# Nanobody mutations at a helical surface of a DUF3826 protein

The nanobody covers a largely helical surface of a DUF3826 domain-containing protein from Bacteroidota, where aromatic and aliphatic side chains lie among charged ones. All structures and effects on binding are model predictions, untested by experiment.

Target sequence: MTNHLTAVKDWHNAHPVTENPGGVNPATGNAFSNLDWEVIYCSQKPKTVHENLMNVLNAELSPEQVEMILDKYTIGKVAFTLKGYEAIVPDLTDKERAEILKNLKQAREQAIDYKSMKEISAIFEIYKTKCEQYLNNNGRSWRQLFKNYVDKRNAEKATQNKK

Starting nanobody: QVQLVESGGGLVQAGGSLRLSCAASRRTSRYPDMAWFRQAPGKEREFVAKIDLFDDDTTYGDSVKGRFTISRDKGKNTVYLQMDSLKPEDTAVYYCAAEKPDFDTPDRDSTIYWGQGTQVTVSS

The two are predicted to dock like this:
């Protein structure tokens, strides 16, 4: 990981984001920001650096050991995010859980192409948007479920803080 | 991450009107509400108005109720504050705010994003 982080940093230093070509994020409907483009441009561009690391990890380690390394790099964000979806969506089905997990694992793997937790969080936001679109296409009402979660959380915070 | 930019501030005579705008850098579909706050010199930041982005329900501070109206343009990612019957005590820097609830961190805390503010000055 140390040699990989150095290679990622060197690549980003050699390829700074110099313009935002515009466009609309199909997952959110929003215009891409400079941060969105930095995330998109940099992660999509250091593909050789990415593949070199993944080839070495897969060659030397079991799939479970690779999972543990990627989880450690992202400080358990896959597990915490999945628990969040389980709290928001009642009776999450095995099929829904598998699709969400697939997206979160893709975010986790892409996160190794970034140098900061801010960038890692931006990558996860992209895949969370894909999960939420999937849930809506699968007959859920994500906005209502999320509103219910937010309302419950705000009520719990008010009780806990009391003043 | 969202960036918020306020506009529409200025100098107006008492009894006059202004319309503030807050443009968001991205669609606010993941934010439960957007709000306006204000801060006069030497005072604490004061809640002005809030709009619930799920159902457009609105909430107002007691000092502005009946005079100010918060609204939004879904197509432009923009929230507005129409300020009517302005008084000298409405003089302040007005800030737009958005809260992003997180559900994917151990703390599950919200992040609040603030704009830079726009000055409103109401003369006698």
């Amino acid at each position: 990981m140390t040699n990989h982080l150095t290679a990622v940093k060197d690549w980003h230093n050699a390829h700074p984001v110099t313009e935002n070509p515009g466009g609309v994020n199909p997952a959110t409907g929003n215009a891409f920001s400079n941060l969105d483009w930095e995330v998109i441009y940099c992660s999509q561009k250091p593909k050789t650096v990415h593949e070199n690391l993944m080839n070495v990890l897969n060659a030397e380690l079991s799939p479970e050991q690779v999972e543990m390394i990627l989880d450690k790099y992202t400080i358990g964000k896959v597990a915490f995010t999945l628990k969040g979806y389980e709290a928001i969506v009642p009776d999450l089905t095995d099929k829904e859980r598998a699709e969400i997990l697939k997206n979160l694992k893709q975010a986790r793997e892409q996160a190794i192409d970034y140098k900061s937790m801010k960038e890692i969080s931006a990558i996860f936001e992209i895949y969370k948007t894909k999960c939420e679109q999937y849930l809506n296409n699968n007959g859920r009402s994500w906005r209502q479920l999320f509103k219910n979660y937010v309302d419950k959380r705000n009520a719990e915070k008010a009780t806990q803080n009391k003043k | 991450q969202v960036q918020l930019v306020e506009s529409g501030g200025g100098l107006v005579q008492a009894g006059g009107s202004l319309r503030l705008s807050c443009a968001a850098s991205r669609r606010t579909s993941r934010y439960p509400d957007m709000a306006w706050f204000r801060q006069a010199p030497g005072k604490e930041r004061e809640f002005v108005a809030k709009i619930d982005l799920f159902d457009d329900d609105t909430t107002y501070g007691d000092s502005v109720k009946g005079r100010f109206t918060i609204s939004r343009d879904k197509g432009k990612n923009t929230v507005y504050l129409q300020m009517d019957s302005l008084k000298p005590e409405d003089t302040a820097v007005y800030y737009c705010a958005a809260e992003k609830p997180d559900f994917d961190t151990p703390d599950r805390d919200s992040t609040i994003y603030w704009g830079q503010g726009t000055q409103v000055t109401v003369s006698s």

Numbering is sequential along each chain, not by an antibody scheme. Mutations are always in the binder, and each design is compared with the baseline, the best design so far.

## 1. K100F + P101L

K100F + P101L underperforms the starting nanobody in silico. In CDR3, K100 forms a salt bridge with target E125, and P101 rests on target F146 and V150. The variant has no reliable pose; losing the charge pair or proline's rigidity may be responsible.

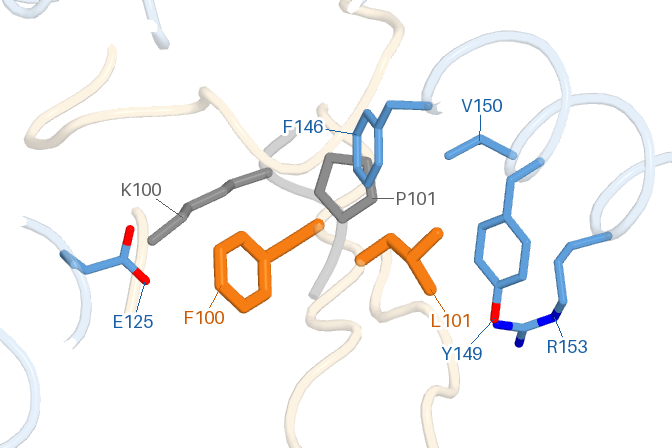
K100F + P101L near target E125, F146 and V150, with old side chains gray, new ones orange and target residues blue. Each close-up shows one of several predicted models, with close polar atoms joined by dashes; the discussion ignores those that don't recur across predictions.

## 2. R27H + L53W + D104Y + T105I

R27H + L53W + D104Y + T105I is predicted to bind more weakly. Tyrosine cannot reproduce the salt bridges from D104 to target K77 and K128, but without a dependable pose the cause stays open.

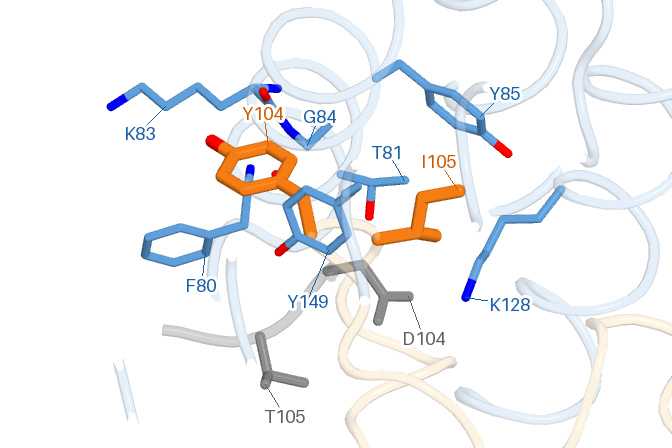
D104Y + T105I, overlaid on the baseline pose, near target F80, T81 and K128.

## 3. Y31A + F54L + P101Y + R108P

Y31A + F54L + P101Y + R108P outperforms the start in silico and becomes the baseline. Y101 keeps proline's contacts with target F146 and V150, reaches R153 and hydrogen-bonds to N154. A larger ring with a polar tip plausibly suits this mixed surface, although its contribution is not isolated. In CDR2, L54 retains contact with target R143.

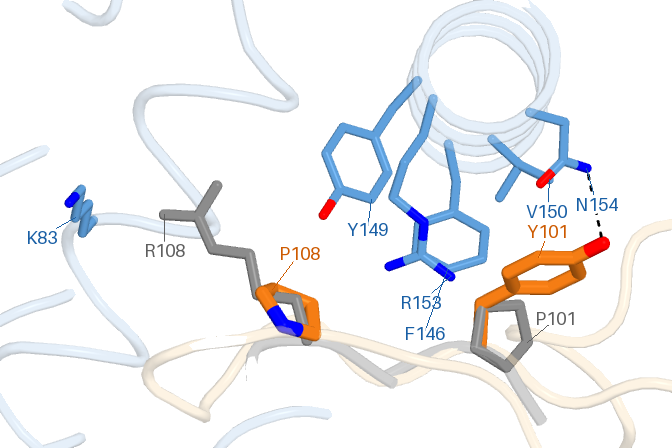
P101Y + R108P beside target F146, V150, R153 and N154.

## 4. T28I + R30T

T28I + R30T, in CDR1, is expected to give a weaker binder. T30 still touches target F146 but gives up arginine's salt bridges to E125 and E132, while I28 finds no stable partner. Those charge pairs appear useful in this baseline.

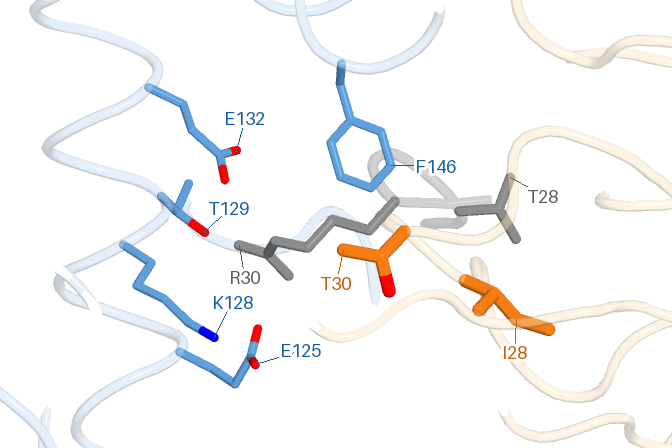
T28I + R30T near target E125, E132 and F146.

## 5. R30N + Y101G + D102E + F103W

R30N + Y101G + D102E + F103W is computed to be strongly unfavorable, and its placement is uncertain. It removes the R30 charge and the Y101 ring, and enlarges F103, which nestles among target G84, Y85 and I88. Any of these could contribute.

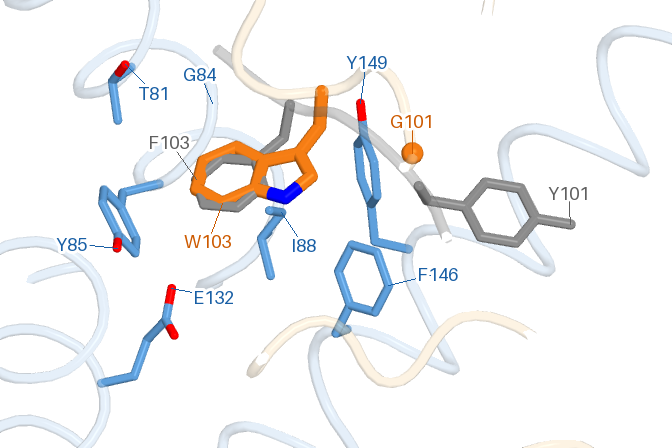
Y101G + F103W among target Y85, I88, F146 and Y149.

## 6. S29G + R30T

S29G + R30T underperforms in silico and yields no trustworthy pose. In the baseline, S29 hydrogen-bonds to target E132 and R30 pairs with E125 and E132. As in design 4, the acidic patch loses its arginine partner.

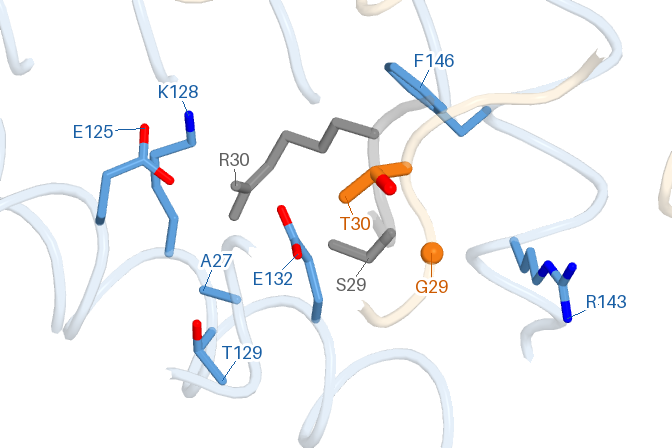
S29G + R30T near target E125, E132 and F146.

## 7. R30L + L53F + Y101K + D109I

With R30L + L53F + Y101K + D109I, predicted binding is much weaker. The side chains pairing with target E125, E132 and K157 become hydrophobic, and lysine replaces a ring beside target R153. Poorer charge matching is plausible, though the pose is unresolved.

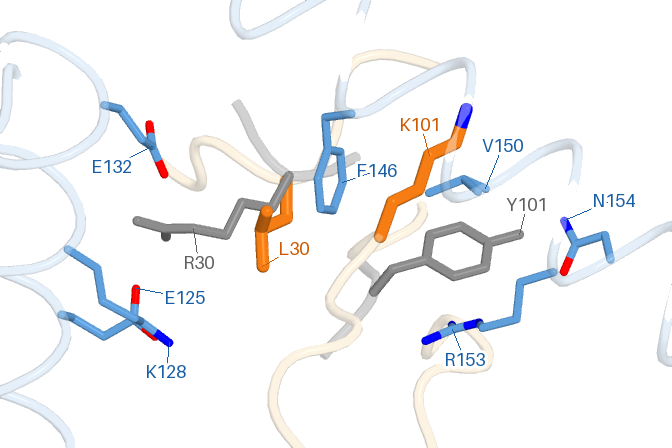
R30L + Y101K, overlaid on the baseline pose, near target E125, E132 and R153.

## 8. S29G + K100Y

S29G + K100Y is predicted to bind more tightly and is carried forward. G29 loses the hydrogen bond to target E132, and Y100 has no persistent contact, so neither directly explains the gain. Binder R27, however, gains hydrogen bonds to target T129 and the backbone of target T28, suggesting that glycine may let CDR1 settle differently.

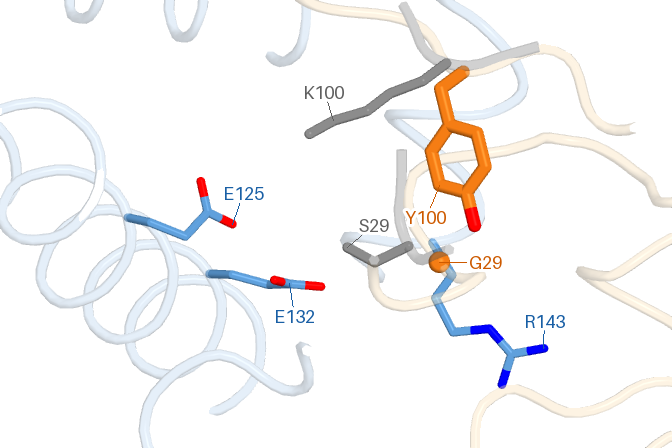
S29G + K100Y near target E125, E132 and R143.

## 9. T28I + R30T + P32I + D52N

T28I + R30T + P32I + D52N is expected to be a much stronger binder and becomes the baseline. The pose shifts: I28 lies against target R143, T30 against F146, and I32 reaches F146 as well as proline's partner V150. N52 forfeits a salt bridge to target K147.

The pair that underperforms in design 4 thus sits in a different context. Binder R27 pairs with target E125 and E132 here, which may make R30 dispensable.

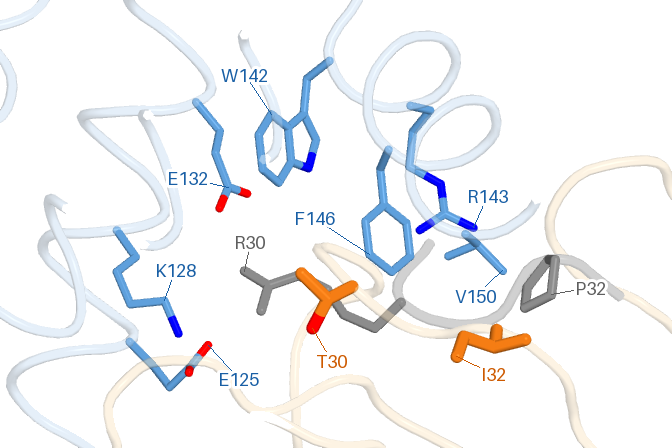
R30T + P32I near target E125, F146 and V150.

## 10. R26S + G29Y + Y101D + D104N

R26S + G29Y + Y101D + D104N underperforms by a wide margin in silico. S26 leaves target E125, and N104 loses the salt bridge to target K77. D101 pairs with target R153 but abandons Y149. New packing by Y29 on target T129, E132 and W142 apparently does not compensate.

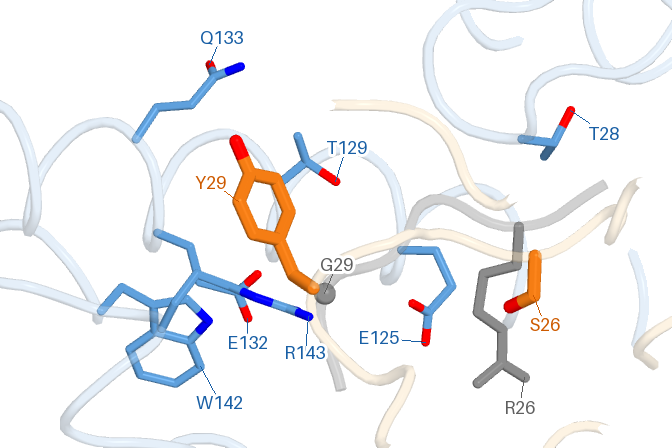
R26S + G29Y near target E125, E132 and W142.

## 11. R26K + R27Y + T30L + Y101L

R26K + R27Y + T30L + Y101L is predicted to bind far more weakly. In a shifted pose, Y27 touches target E125 but lacks arginine's salt bridges and hydrogen bonds, a likely cost. L101 keeps tyrosine's packing partners without the hydrogen bond to target Y149, and L30 only grazes target F146.

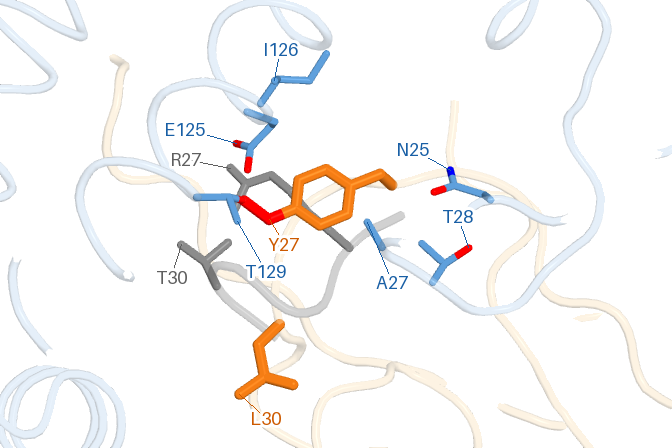
R27Y + T30L near target T28, E125 and T129, with the old binder overlaid on the new pose.

## 12. L53V + L54N + Y101D + D104E

L53V + L54N + Y101D + D104E is computed to be highly unfavorable. N54 loses leucine's packing on target F146 and V150, and D101 again trades Y149 for a salt bridge with R153. E104 adds a bridge to target K128 but approaches the like-charged E125. Extra charge pairs seem a poor substitute for hydrophobic cover.

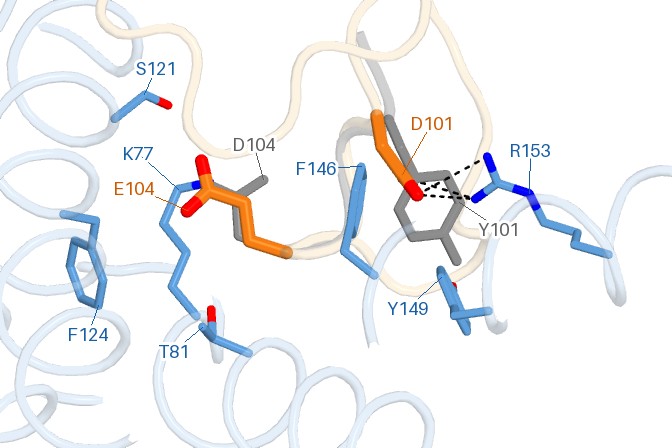
Y101D + D104E near target K77, F146, Y149 and R153.

## 13. R26Y + L53D + Y101E + D104T

R26Y + L53D + Y101E + D104T should be a much weaker binder, according to the prediction. It removes both the ring lying on target F146 and Y149 and the carboxylate facing target K77. No credible pose emerges to distinguish these losses.

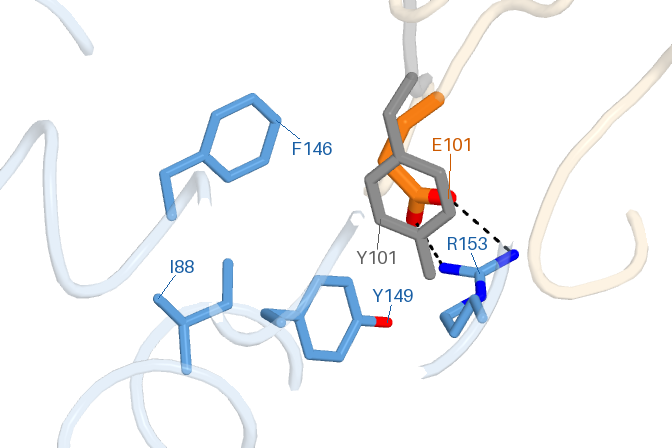
Y101E near target F146, Y149 and R153.

## 14. R27I + G29W + D104F + T105I

R27I + G29W + D104F + T105I underperforms heavily in silico, with no settled pose. Hydrophobic groups replace the charged partners of target E125, E132 and K77. Tryptophan may also disturb CDR1 where the G29 backbone hydrogen-bonds to target W142 and R143.

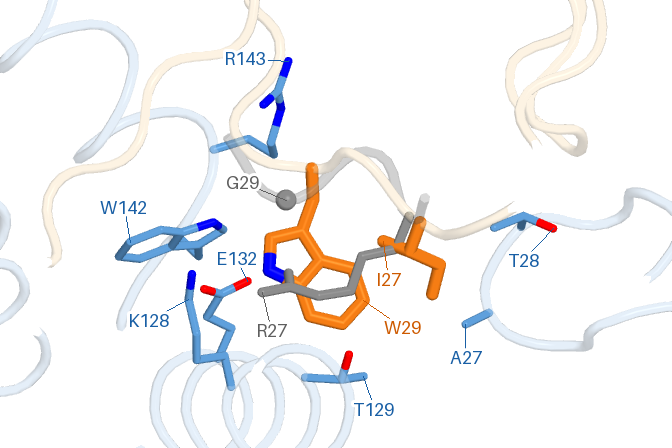
R27I + G29W, overlaid on the baseline pose, near target E132, W142 and R143.

## 15. I28Y + Y101I

Weaker binding is predicted for I28Y + Y101I. Y28 loses isoleucine's contact with target R143, while I101 keeps target F146 and R153 but no longer engages Y149. The salt bridge to target E125 also passes from binder R27 to R26. Hydrophobic bulk alone seems insufficient at these positions.

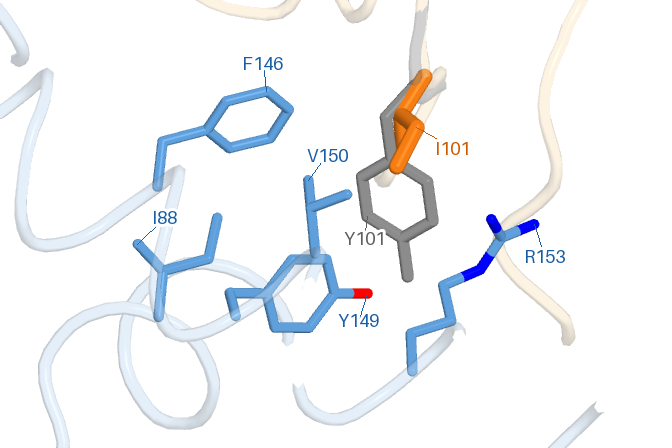
Y101I near target F146, Y149 and R153.

## 16. R26I + I28L + Y101Q + F103Y

The computed effect of R26I + I28L + Y101Q + F103Y is strongly unfavorable. I26 and L28 lose hold of target E125 and R143, respectively, and Q101 lacks the hydrogen bond to target Y149. Y103 touches more of the target and hydrogen-bonds to E132, so its own effect is unclear.

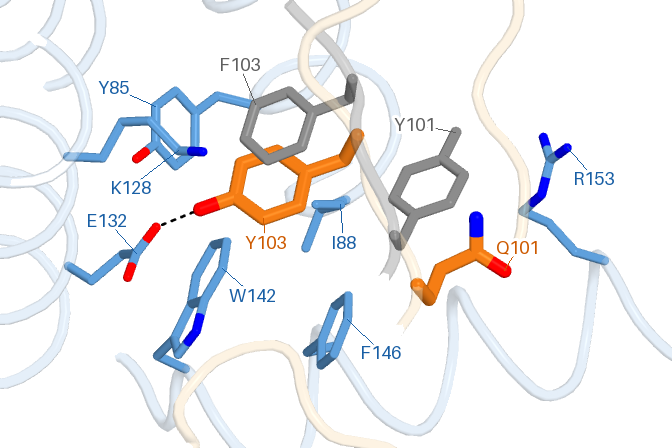
Y101Q + F103Y among target Y85, E132, F146 and R153.

## 17. I28V + I32A + F103S + D109E

I28V + I32A + F103S + D109E is expected to bind far more weakly and cannot be placed reliably. Smaller side chains at 28, 32 and 103 probably strip packing from target R143, V150 and the Y85 pocket. E109 preserves the charge facing target R153 and K157.

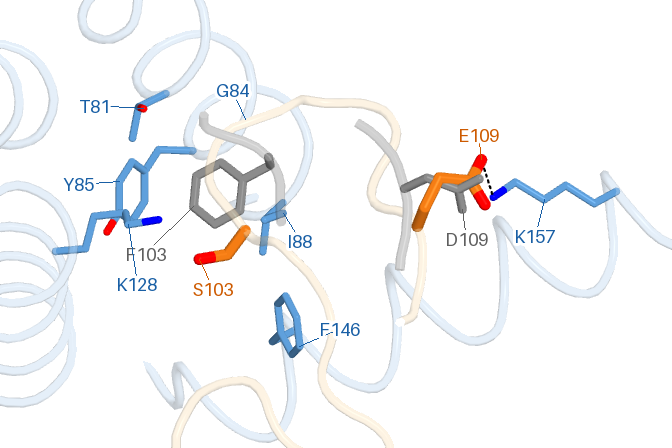
F103S + D109E near target Y85, I88 and K157.

## 18. R26Y + I32L + L53F + P106L

R26Y + I32L + L53F + P106L markedly underperforms in silico. L32 and L106 keep their predecessors' partners. Y26 leaves target E125, F53 loses the backbone hydrogen bond to target R143, and binder R27 loses contacts with target E125's backbone and T129. These changes may only partly explain so large a decline.

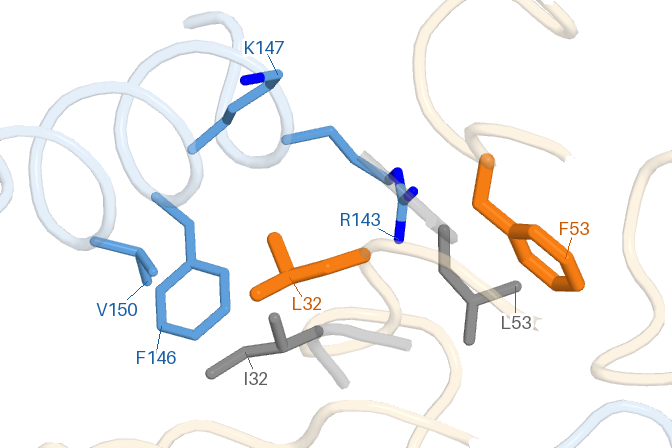
I32L + L53F near target R143, F146 and V150.

## The best design and what the target favors

Design 9 is the best overall and is predicted to bind far more tightly than the start, with a confidently modelled interface. It combines the mutations of designs 3, 8 and 9.

Final nanobody: QVQLVESGGGLVQAGGSLRLSCAASRRIGTAIDMAWFRQAPGKEREFVAKINLLDDDTTYGDSVKGRFTISRDKGKNTVYLQMDSLKPEDTAVYYCAAEYYDFDTPDPDSTIYWGQGTQVTVSS

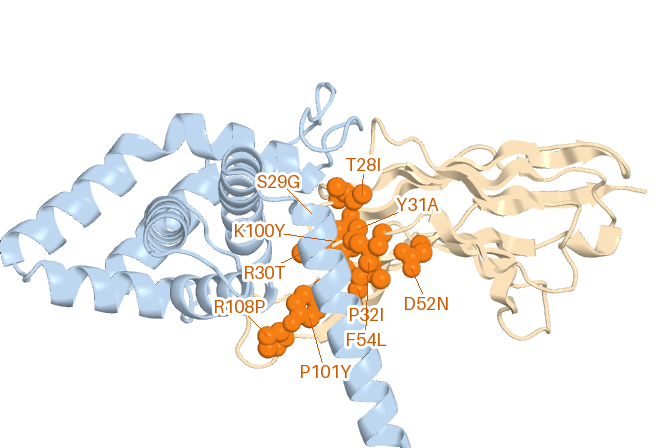
The final complex, with the target pale blue, the binder pale orange and side chains that differ from the start as orange spheres.

Because mutations come in groups, single-position preferences are inferences. The predictions favor hydrophobic cover of target F146 and V150 by binder I32 and L54, with a small T30 alongside. They favor tyrosine at 101, which both packs and hydrogen-bonds at target Y149, and phenylalanine at 103 against target G84, Y85 and I88.

Around this core, they favor matched charges: binder R27 for target E125 and E132, D104 for target K77, and D109 for target R153 and K157. Binder R26 also rests on target E125. Target R143 is held by I28 and by backbone hydrogen bonds from binder G29, A31 and L53.

The predictions argue against trading the rings at 101 and 103 for small or charged groups, adding bulk at 29 or 53, and removing a charged anchor without another to take its place.